How does an antibody grip a helical surface where greasy leucines and valines lie among arginines, histidines and acidic groups? That is the problem posed by this site on a GTP-binding protein from Gammaproteobacteria. Every structure and binding effect here comes from computation, not experiment.

Target: MSLPPHDFPHLVHELPEFRERIRVLQAEDAHFARLYERYLDVSRELHGLGQDGEPLTGQAAVLASRRVHLKGVLYEMLRGD

Starting antibody Fv: VH: EVQLVESGGGLVQPGGSLRLSCAASGFTISNYWMSWVRQAPGKGLEWVATINDDGGEKYYLDSVKGRFTISRDSSKNTLYLQMNSLRAEDTAVYYCAPAPQSLRGYWGQGTLVTVSS VL: DIQMTQSPSSLSASVGDRVTITCKASQNIFEPLAWYQQKPGKAPKTLIYLAEFLQTGVPSRFSGSGSGTDFTLTISSLQPEDFATYFCLQFLLPPYTFGQGTKVEIK

Predicted structure:
Amino acid sequence: MSLPPHDFPHLVHELPEFRERIRVLQAEDAHFARLYERYLDVSRELHGLGQDGEPLTGQAAVLASRRVHLKGVLYEMLRGD
Amino acid sequence: EVQLVESGGGLVQPGGSLRLSCAASGFTISNYWMSWVRQAPGKGLEWVATINDDGGEKYYLDSVKGRFTISRDSSKNTLYLQMNSLRAEDTAVYYCAPAPQSLRGYWGQGTLVTVSS
Amino acid sequence: DIQMTQSPSSLSASVGDRVTITCKASQNIFEPLAWYQQKPGKAPKTLIYLAEFLQTGVPSRFSGSGSGTDFTLTISSLQPEDFATYFCLQFLLPPYTFGQGTKVEIK
Repeated sequence: MSLPPHDFPHLVHELPEFRERIRVLQAEDAHFARLYERYLDVSRELHGLGQDGEPLTGQAAVLASRRVHLKGVLYEMLRGD
Repeated sequence: EVQLVESGGGLVQPGGSLRLSCAASGFTISNYWMSWVRQAPGKGLEWVATINDDGGEKYYLDSVKGRFTISRDSSKNTLYLQMNSLRAEDTAVYYCAPAPQSLRGYWGQGTLVTVSS
Repeated sequence: DIQMTQSPSSLSASVGDRVTITCKASQNIFEPLAWYQQKPGKAPKTLIYLAEFLQTGVPSRFSGSGSGTDFTLTISSLQPEDFATYFCLQFLLPPYTFGQGTKVEIK
């Protein structure tokens, strides 16, 4: 699977100190890879809603909440806690 | 060692006020979403309030909105719950904990609030 | 508001049994679901977060599964220390809501 498109933020951009560990876990940890894919999907969808010019609505609030929770788990896995 | 210690509970009359404190050690509470959860005697768990990591968003159970205020003091590493206009239905053990999206699964031991004439 | 319905409300089981507890959401909540264990007179303990991830220090006999509306906590081989009340919590959108709890009792 290729890296995500350039048109939305991705985890490496938000957590640059973990660039190498993100690459390793994505390749070697199935749980991390699945969560990372979900994080990318939600991030892409949220970005697309902002591009439509609509205010943050219930759908966007749901996506934002999911993104926060997925990022939180990915971060804790990266810390190694 | 992660530790959460609640305090400030007690007996209070309806309409009264209490401020609960949750002193944290072993982690910095401003890095996490923090919650208050309560449990009435013999009943299940009920979420009360959550504050996000930068303090910019606060969420409340509908029945406590306008009466309770969640806050924190980062310099004291302490979470607070200001409870005003207390009612008998607010009687419970109140726990503090990092919100579920944190991998920190530690809860305090709780502080009892009794609202009775 | 999102309602969480646990079933069963109680069950009796023997040491070594496989125990399954379910939690049903009134609407799609995707992944933000947690499971907690509580013993009498004690604070709750986090078991599972985001439906499937085991909290550090929780025995591997505990597992979580599901997404959307139907979620399951499984104890593969019940141990004496597992007799407790179990709660699910959705944390997709406020107000965050717990299930009513499932009491697991010794048979």

Numbering is sequential along each chain. Antibody residues and mutations are marked VH or VL, and unmarked residues are the target's. Each variant is built on and compared with the template, the best design so far.

VL Glu52 forms salt bridges with Arg34 and Arg38, while VL Leu92 touches Val62 and makes a backbone hydrogen bond to Ser65. Should VL Glu52Arg/Leu92Glu keep, gain or lose binding?

Prediction: Likely a large loss. No reliable bound arrangement emerges. Charge repulsion from the arginines could be responsible, as could placing an acid against a valine.

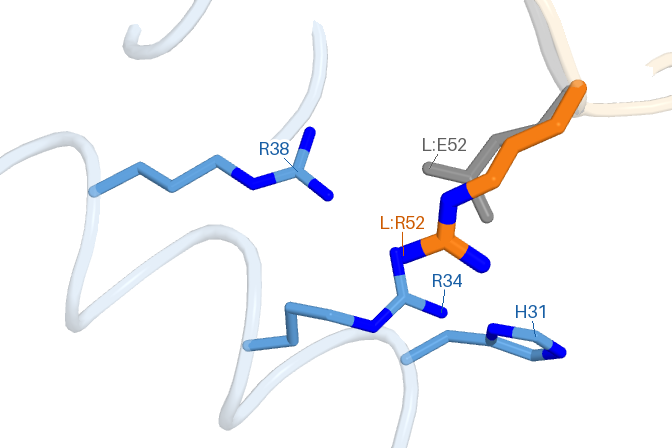
VL Glu52Arg overlaid on the template's pose, with the old side chain gray, the new one orange, and target residues His31, Arg34 and Arg38 blue. Throughout, dashed lines are the polar contacts of just the one model drawn; the text follows the consensus of the predictions, so the two can differ.

VH Tyr32 hydrogen-bonds to Arg79, and VL Leu50 rests on Val73. How would VH Tyr32Thr/VL Leu50Phe fare?

Prediction: Likely better, and this becomes the template. The threonine keeps the Arg79 bond, while the phenylalanine spans Leu35, His69, Leu70 and Val73. Fuller coverage of this mostly hydrophobic patch may explain the gain, though either mutation could contribute.

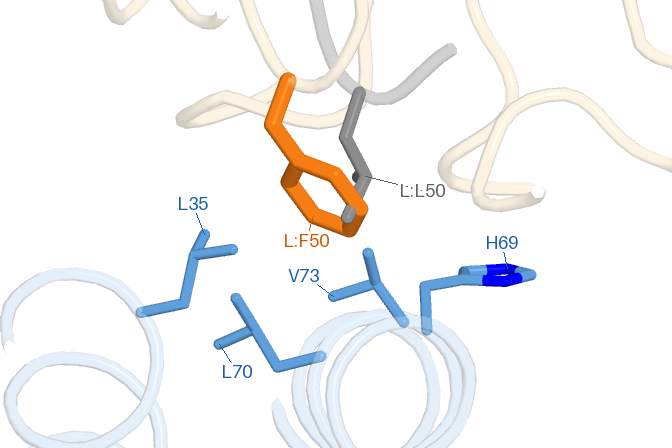
VL Leu50Phe with Leu35, His69, Leu70 and Val73.

VH Leu103 lies against Glu76 and Met77, and framework residue VL Tyr49 against Val73. Is the binder improved by VH Leu103Tyr/VL Tyr49Leu?

Prediction: It appears not; binding worsens. The antibody shifts, and the new tyrosine bonds to the His69 backbone and touches Gly72, Val73 and Glu76. VL Leu49 finds no stable partner and VL Glu52 loses Arg38, which may outweigh those gains.

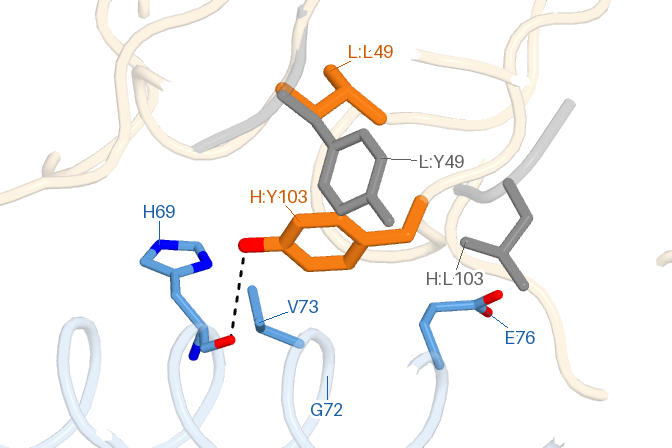
VH Leu103Tyr/VL Tyr49Leu near His69, Gly72, Val73 and Glu76, with the template overlaid on the new pose.

VH Ser30, in CDR-H1, only grazes Arg79. Will VH Ser30Gly let the binder engage more strongly?

Prediction: No, about as strongly, so the serine stays. Glycine makes no lasting contact, and this peripheral side chain probably contributes little.

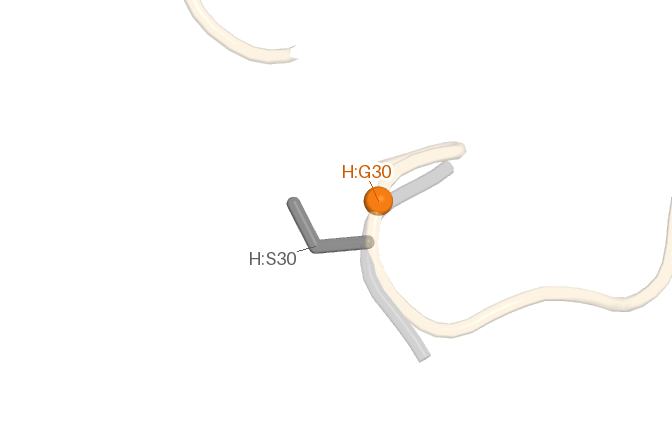
VH Ser30Gly, with no target residue near enough to draw.

VL Leu93, in CDR-L3, sits against Val62. Is VL Leu93Tyr expected to keep, gain or lose binding?

Prediction: Likely to lose a great deal. The complex cannot be modelled with confidence. Perhaps the space beside Val62 cannot take a long ring with a polar tip.

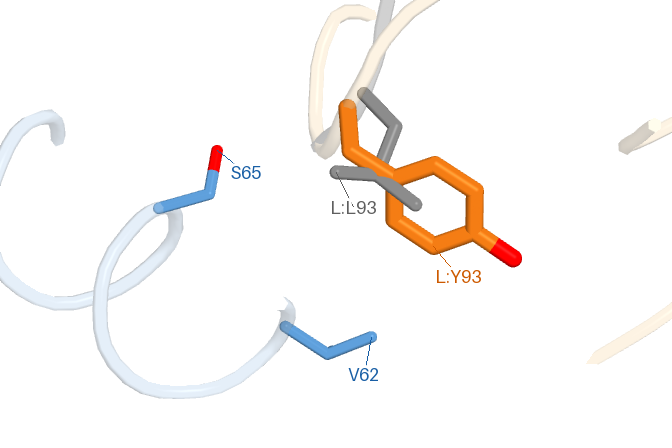
VL Leu93Tyr with Val62 and Ser65.

Next door, VL Leu92 contacts Val62, Ser65 and Arg66, with its backbone bond to Ser65. Were the binder to carry VL Leu92Phe, how would it fare?

Prediction: Likely far worse. The phenylalanine keeps those neighbours and adds His69, but the backbone bond moves to His69, and VH Trp33 loses Val68 and His69. The extra bulk seems to disturb the fit elsewhere.

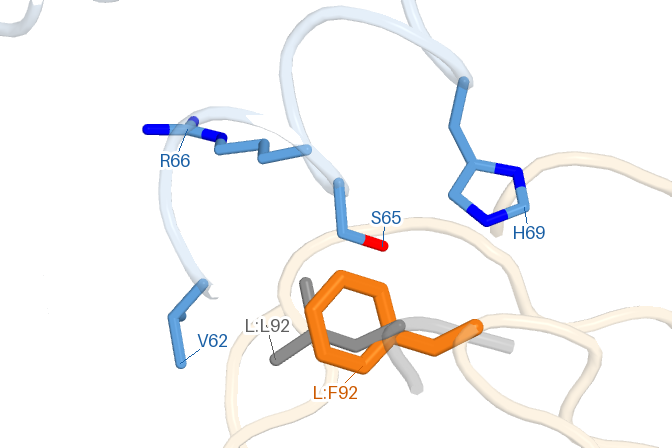
VL Leu92Phe with Val62, Ser65, Arg66 and His69.

VL Glu52 pairs with Arg34 and Arg38, while VL Phe91 holds His69 through packing and a backbone bond. Does VL Glu52Tyr/Phe91Ile improve the binder?

Prediction: Apparently not; binding worsens sharply. No convincing complex forms. Removing the acid is a plausible cause, but so is removing the ring beside His69.

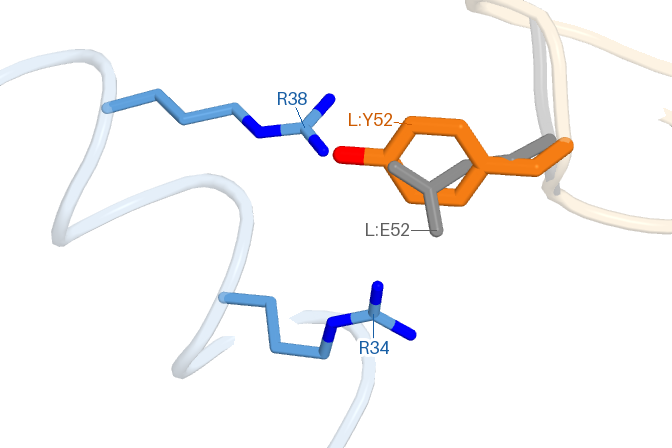
VL Glu52Tyr overlaid on the template's pose, with Arg34 and Arg38.

VL Glu31, in CDR-L1, lies against Arg66 and forms a salt bridge with it. Will VL Glu31Asp engage the target more strongly?

Prediction: Yes, more strongly, and it joins the template. Aspartate bridges both Arg38 and Arg66, and VH Asn31 gains a backbone bond to Arg79. The charge is unchanged, so the shorter side chain probably positions it better.

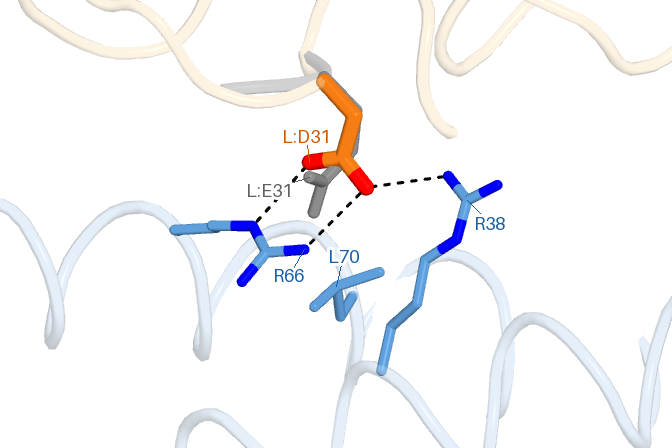
VL Glu31Asp with Arg38, Arg66 and Leu70.

VL Pro32 touches Arg66, and VL Phe50 covers Leu35, His69, Leu70 and Val73. Should VL Pro32Glu/Phe50Leu keep, gain or lose binding?

Prediction: Likely to lose binding. The glutamate adds a hydrogen bond to His69, but the leucine reaches only Val73. Other hydrogen bonds come and go, and the uncovered hydrophobic patch may tip the balance.

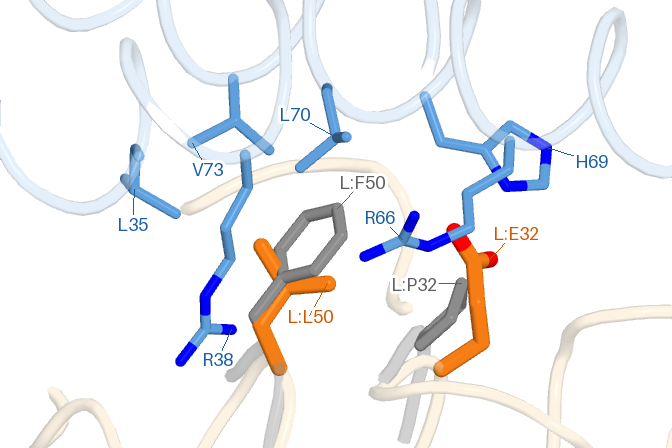
VL Pro32Glu/Phe50Leu with Leu35, Arg38, Arg66, His69, Leu70 and Val73.

VL Asp31 bridges Arg38 and Arg66, while VL Phe53 lies across His31, Arg34, Leu35 and Arg38. How would VL Asp31Ser/Phe53Leu compare with the template?

Prediction: Likely far worse. There is no trustworthy structure to inspect. Both a negative charge and a broad aromatic face disappear, and either might be essential.

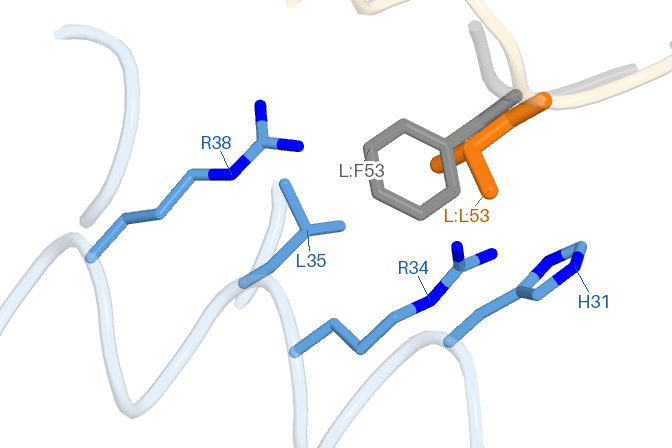
VL Phe53Leu overlaid on the template's pose, with His31, Arg34, Leu35 and Arg38.

VL Tyr49 leans on Val73. Is the binder improved by VL Tyr49Asp?

Prediction: It appears not; binding falls steeply. The antibody finds no well-defined placement. A small charged group is presumably a poor substitute for a ring against this nonpolar surface.

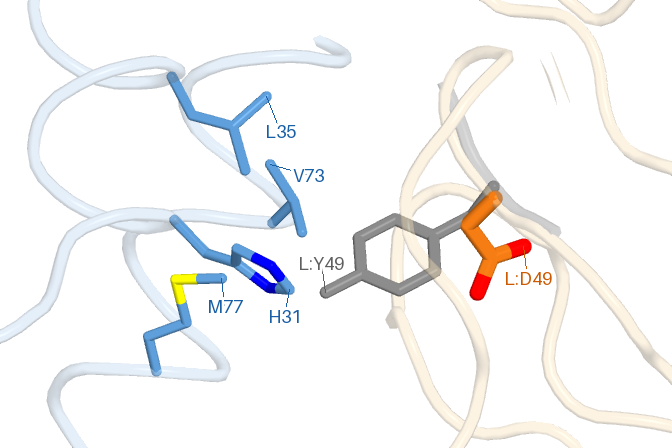
VL Tyr49Asp overlaid on the template's pose, with His31, Leu35, Val73 and Met77.

VH Arg104 pairs with Asp81 but sits near the like-charged Arg79, and VL Phe50 covers the patch around Leu70. Will VH Arg104Lys/VL Phe50Leu bind more strongly?

Prediction: No, much less strongly. Lysine pairs with Glu76 instead, leucine retains only Val73, and CDR-H1 loses its bonds to Arg79. Lost packing and rearranged polar contacts may both contribute.

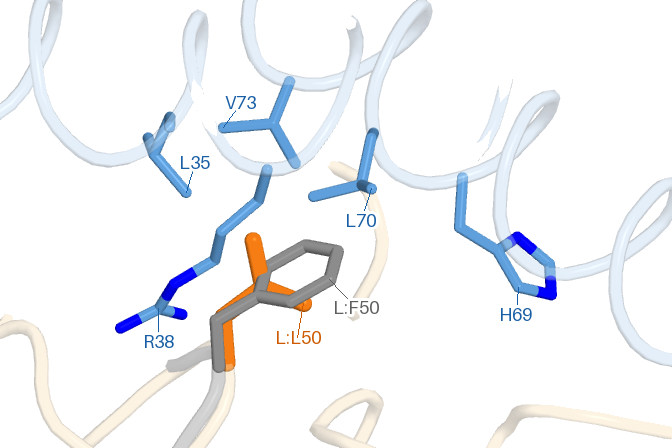
VL Phe50Leu with Leu35, Arg38, His69, Leu70 and Val73.

VH Thr32 hydrogen-bonds to Arg79. Would VH Thr32His keep, gain or lose binding?

Prediction: Likely to keep it, leaving the template unchanged. Histidine bonds to Glu76 instead, while VH Arg104 loses both its Asp81 salt bridge and its unfavorable closeness to Arg79. These changes may roughly cancel.

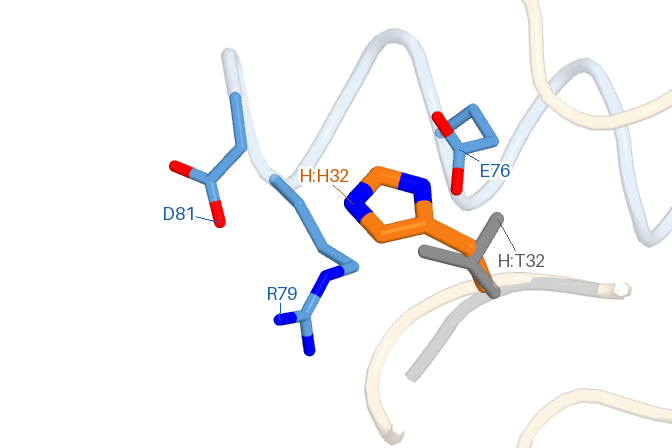
VH Thr32His with Glu76, Arg79 and Asp81.

VL Phe30 contacts Val62, Leu63 and Arg66, and VL Pro32 also meets Arg66. How would VL Phe30Leu/Pro32Gln fare?

Prediction: Likely on par with the template, which stays. Leucine keeps only Arg66, while glutamine touches Arg66 and bonds to His69. Together with new CDR-H3 bonds to Glu76, that may offset the reduced packing.

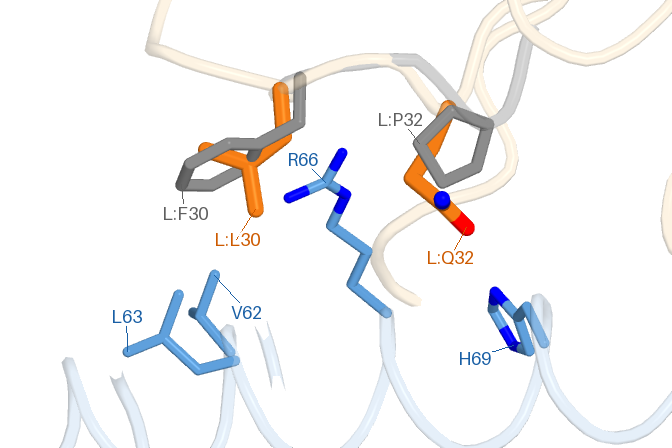
VL Phe30Leu/Pro32Gln with Val62, Leu63, Arg66 and His69.

VH Leu103 touches Val73, Glu76 and Met77, and VL Pro32 rests on Arg66. Does VH Leu103Asn/VL Pro32Asn improve the binder?

Prediction: It appears so, and both mutations enter the template. VH Asn103 keeps Met77 and makes a backbone bond to Glu76, while VL Asn32 bonds to Arg66. VH Ser102 and VL Tyr96 gain bonds to Glu76 and His69 respectively, though VH Gln101 loses its bond to His69. The richer polar network probably helps, but neither mutation can be credited alone.

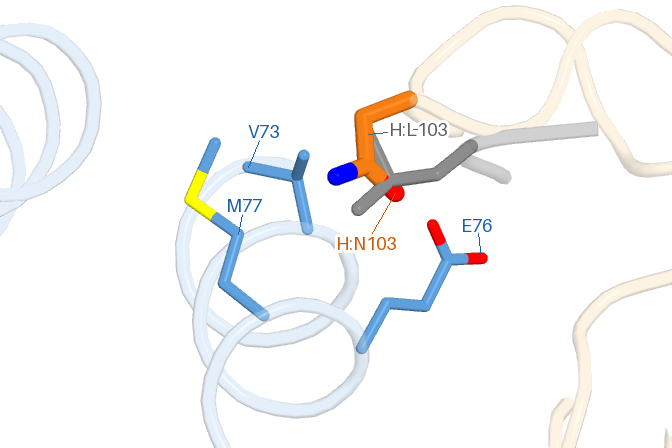
VH Leu103Asn with Val73, Glu76 and Met77.

VL Asn32 now bonds to Arg66, and VL Tyr49 meets Val73 and Met77. Will VL Asn32Arg/Tyr49Leu engage more strongly?

Prediction: No, far less strongly. No dependable binding mode appears. Arg66 may repel the new arginine, and the leucine may fall short of the surface that tyrosine covers.

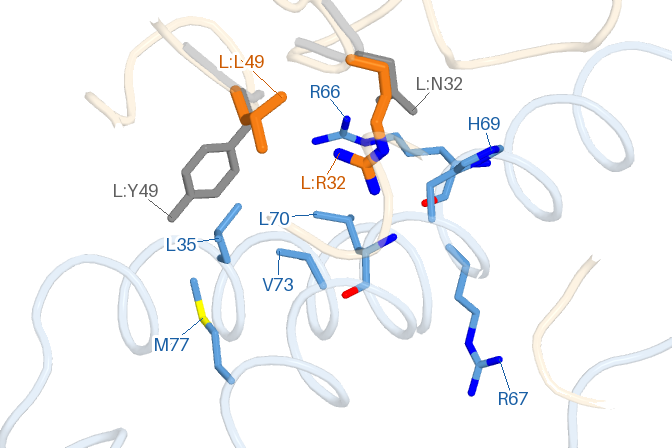
VL Asn32Arg/Tyr49Leu overlaid on the template's pose, with neighbours including Arg66, His69, Val73 and Met77.

VH Phe27 just brushes Asp81. VH Arg104 lies against Glu76 and grips both the carboxylate and the backbone of Asp81. Should VH Phe27Leu/Arg104Gly keep, gain or lose binding?

Prediction: Likely to lose binding. The leucine has no persistent contact, the glycine hardly reaches Glu76, and VH Asn103 loses Met77. Releasing the target's acidic end is a plausible explanation.

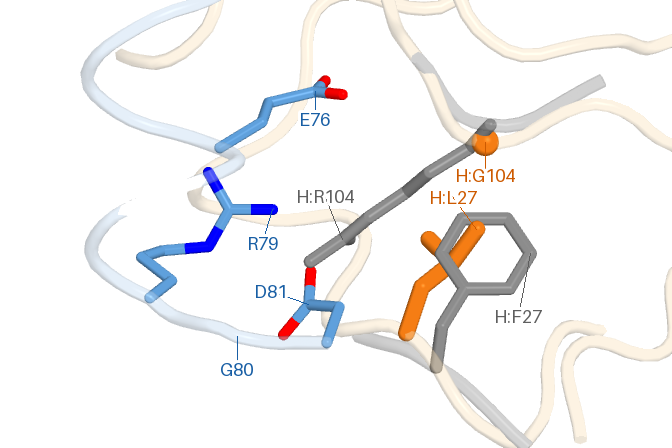
VH Phe27Leu/Arg104Gly with Glu76, Arg79, Gly80 and Asp81.

VH Asn103 engages Glu76 and Met77, while VL Asp31 pairs with Arg38 and Arg66. How would VH Asn103Arg/VL Asp31Trp fare?

Prediction: Likely worse. Arginine preserves the asparagine's contacts and adds Val73. Tryptophan only rests against Arg38, and VL Asn32 loses its Arg66 bond. The missing salt bridges probably matter, although this pair cannot isolate the cause.

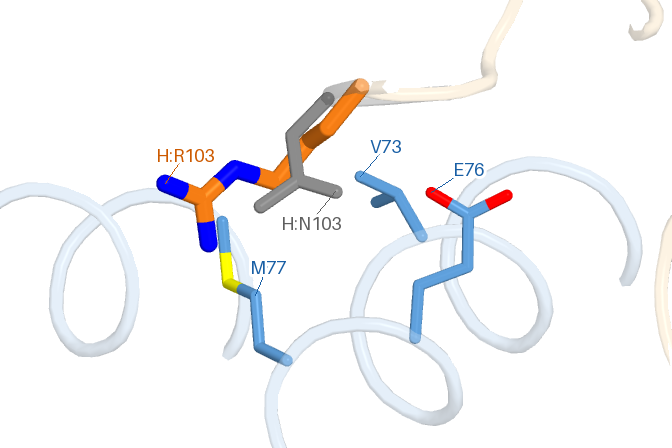
VH Asn103Arg with Val73, Glu76 and Met77.

The best design overall carries VH Tyr32Thr/Leu103Asn and VL Glu31Asp/Pro32Asn/Leu50Phe, and is predicted to bind far better than the starting antibody.

Final design: VH: EVQLVESGGGLVQPGGSLRLSCAASGFTISNTWMSWVRQAPGKGLEWVATINDDGGEKYYLDSVKGRFTISRDSSKNTLYLQMNSLRAEDTAVYYCAPAPQSNRGYWGQGTLVTVSS VL: DIQMTQSPSSLSASVGDRVTITCKASQNIFDNLAWYQQKPGKAPKTLIYFAEFLQTGVPSRFSGSGSGTDFTLTISSLQPEDFATYFCLQFLLPPYTFGQGTKVEIK

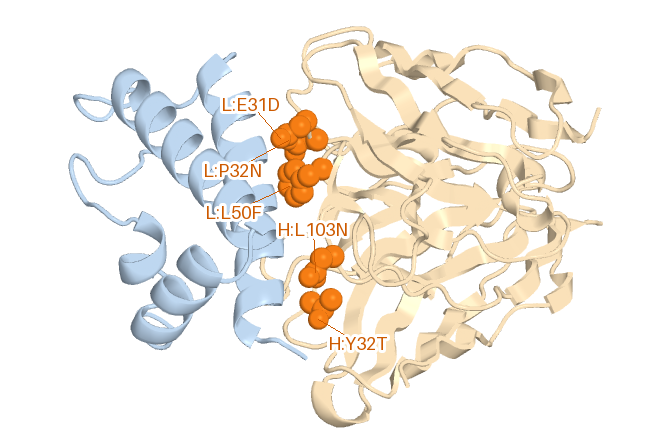
The whole final complex, with the target pale blue, the binder pale orange and the mutated side chains as orange spheres.

So what does this target want? The predictions favor acids facing its arginines: a short aspartate at VL 31 between Arg38 and Arg66, and glutamate at VL 52 beside Arg34 and Arg38. They also favor aromatic rings at VL 49, 50 and 53 over the surface formed by Leu35, Leu70, Val73 and Met77, and at VL 91 against His69. Of these positions, only VL 31 and 49 are changed in isolation, so the others are less certain.

Near Val62, the predictions favor keeping leucine at VL 92 and 93. Asparagines at VL 32 and VH 103 do well together, facing Arg66 and Glu76, and arginine at VH 104 appears to suit Asp81. VH 30 and 32 tolerate some change. The things to avoid are positive charge beside Arg34, Arg38 and Arg66, smaller side chains over the hydrophobic patch, and aromatic bulk at VL 92 or 93, even when it adds a contact.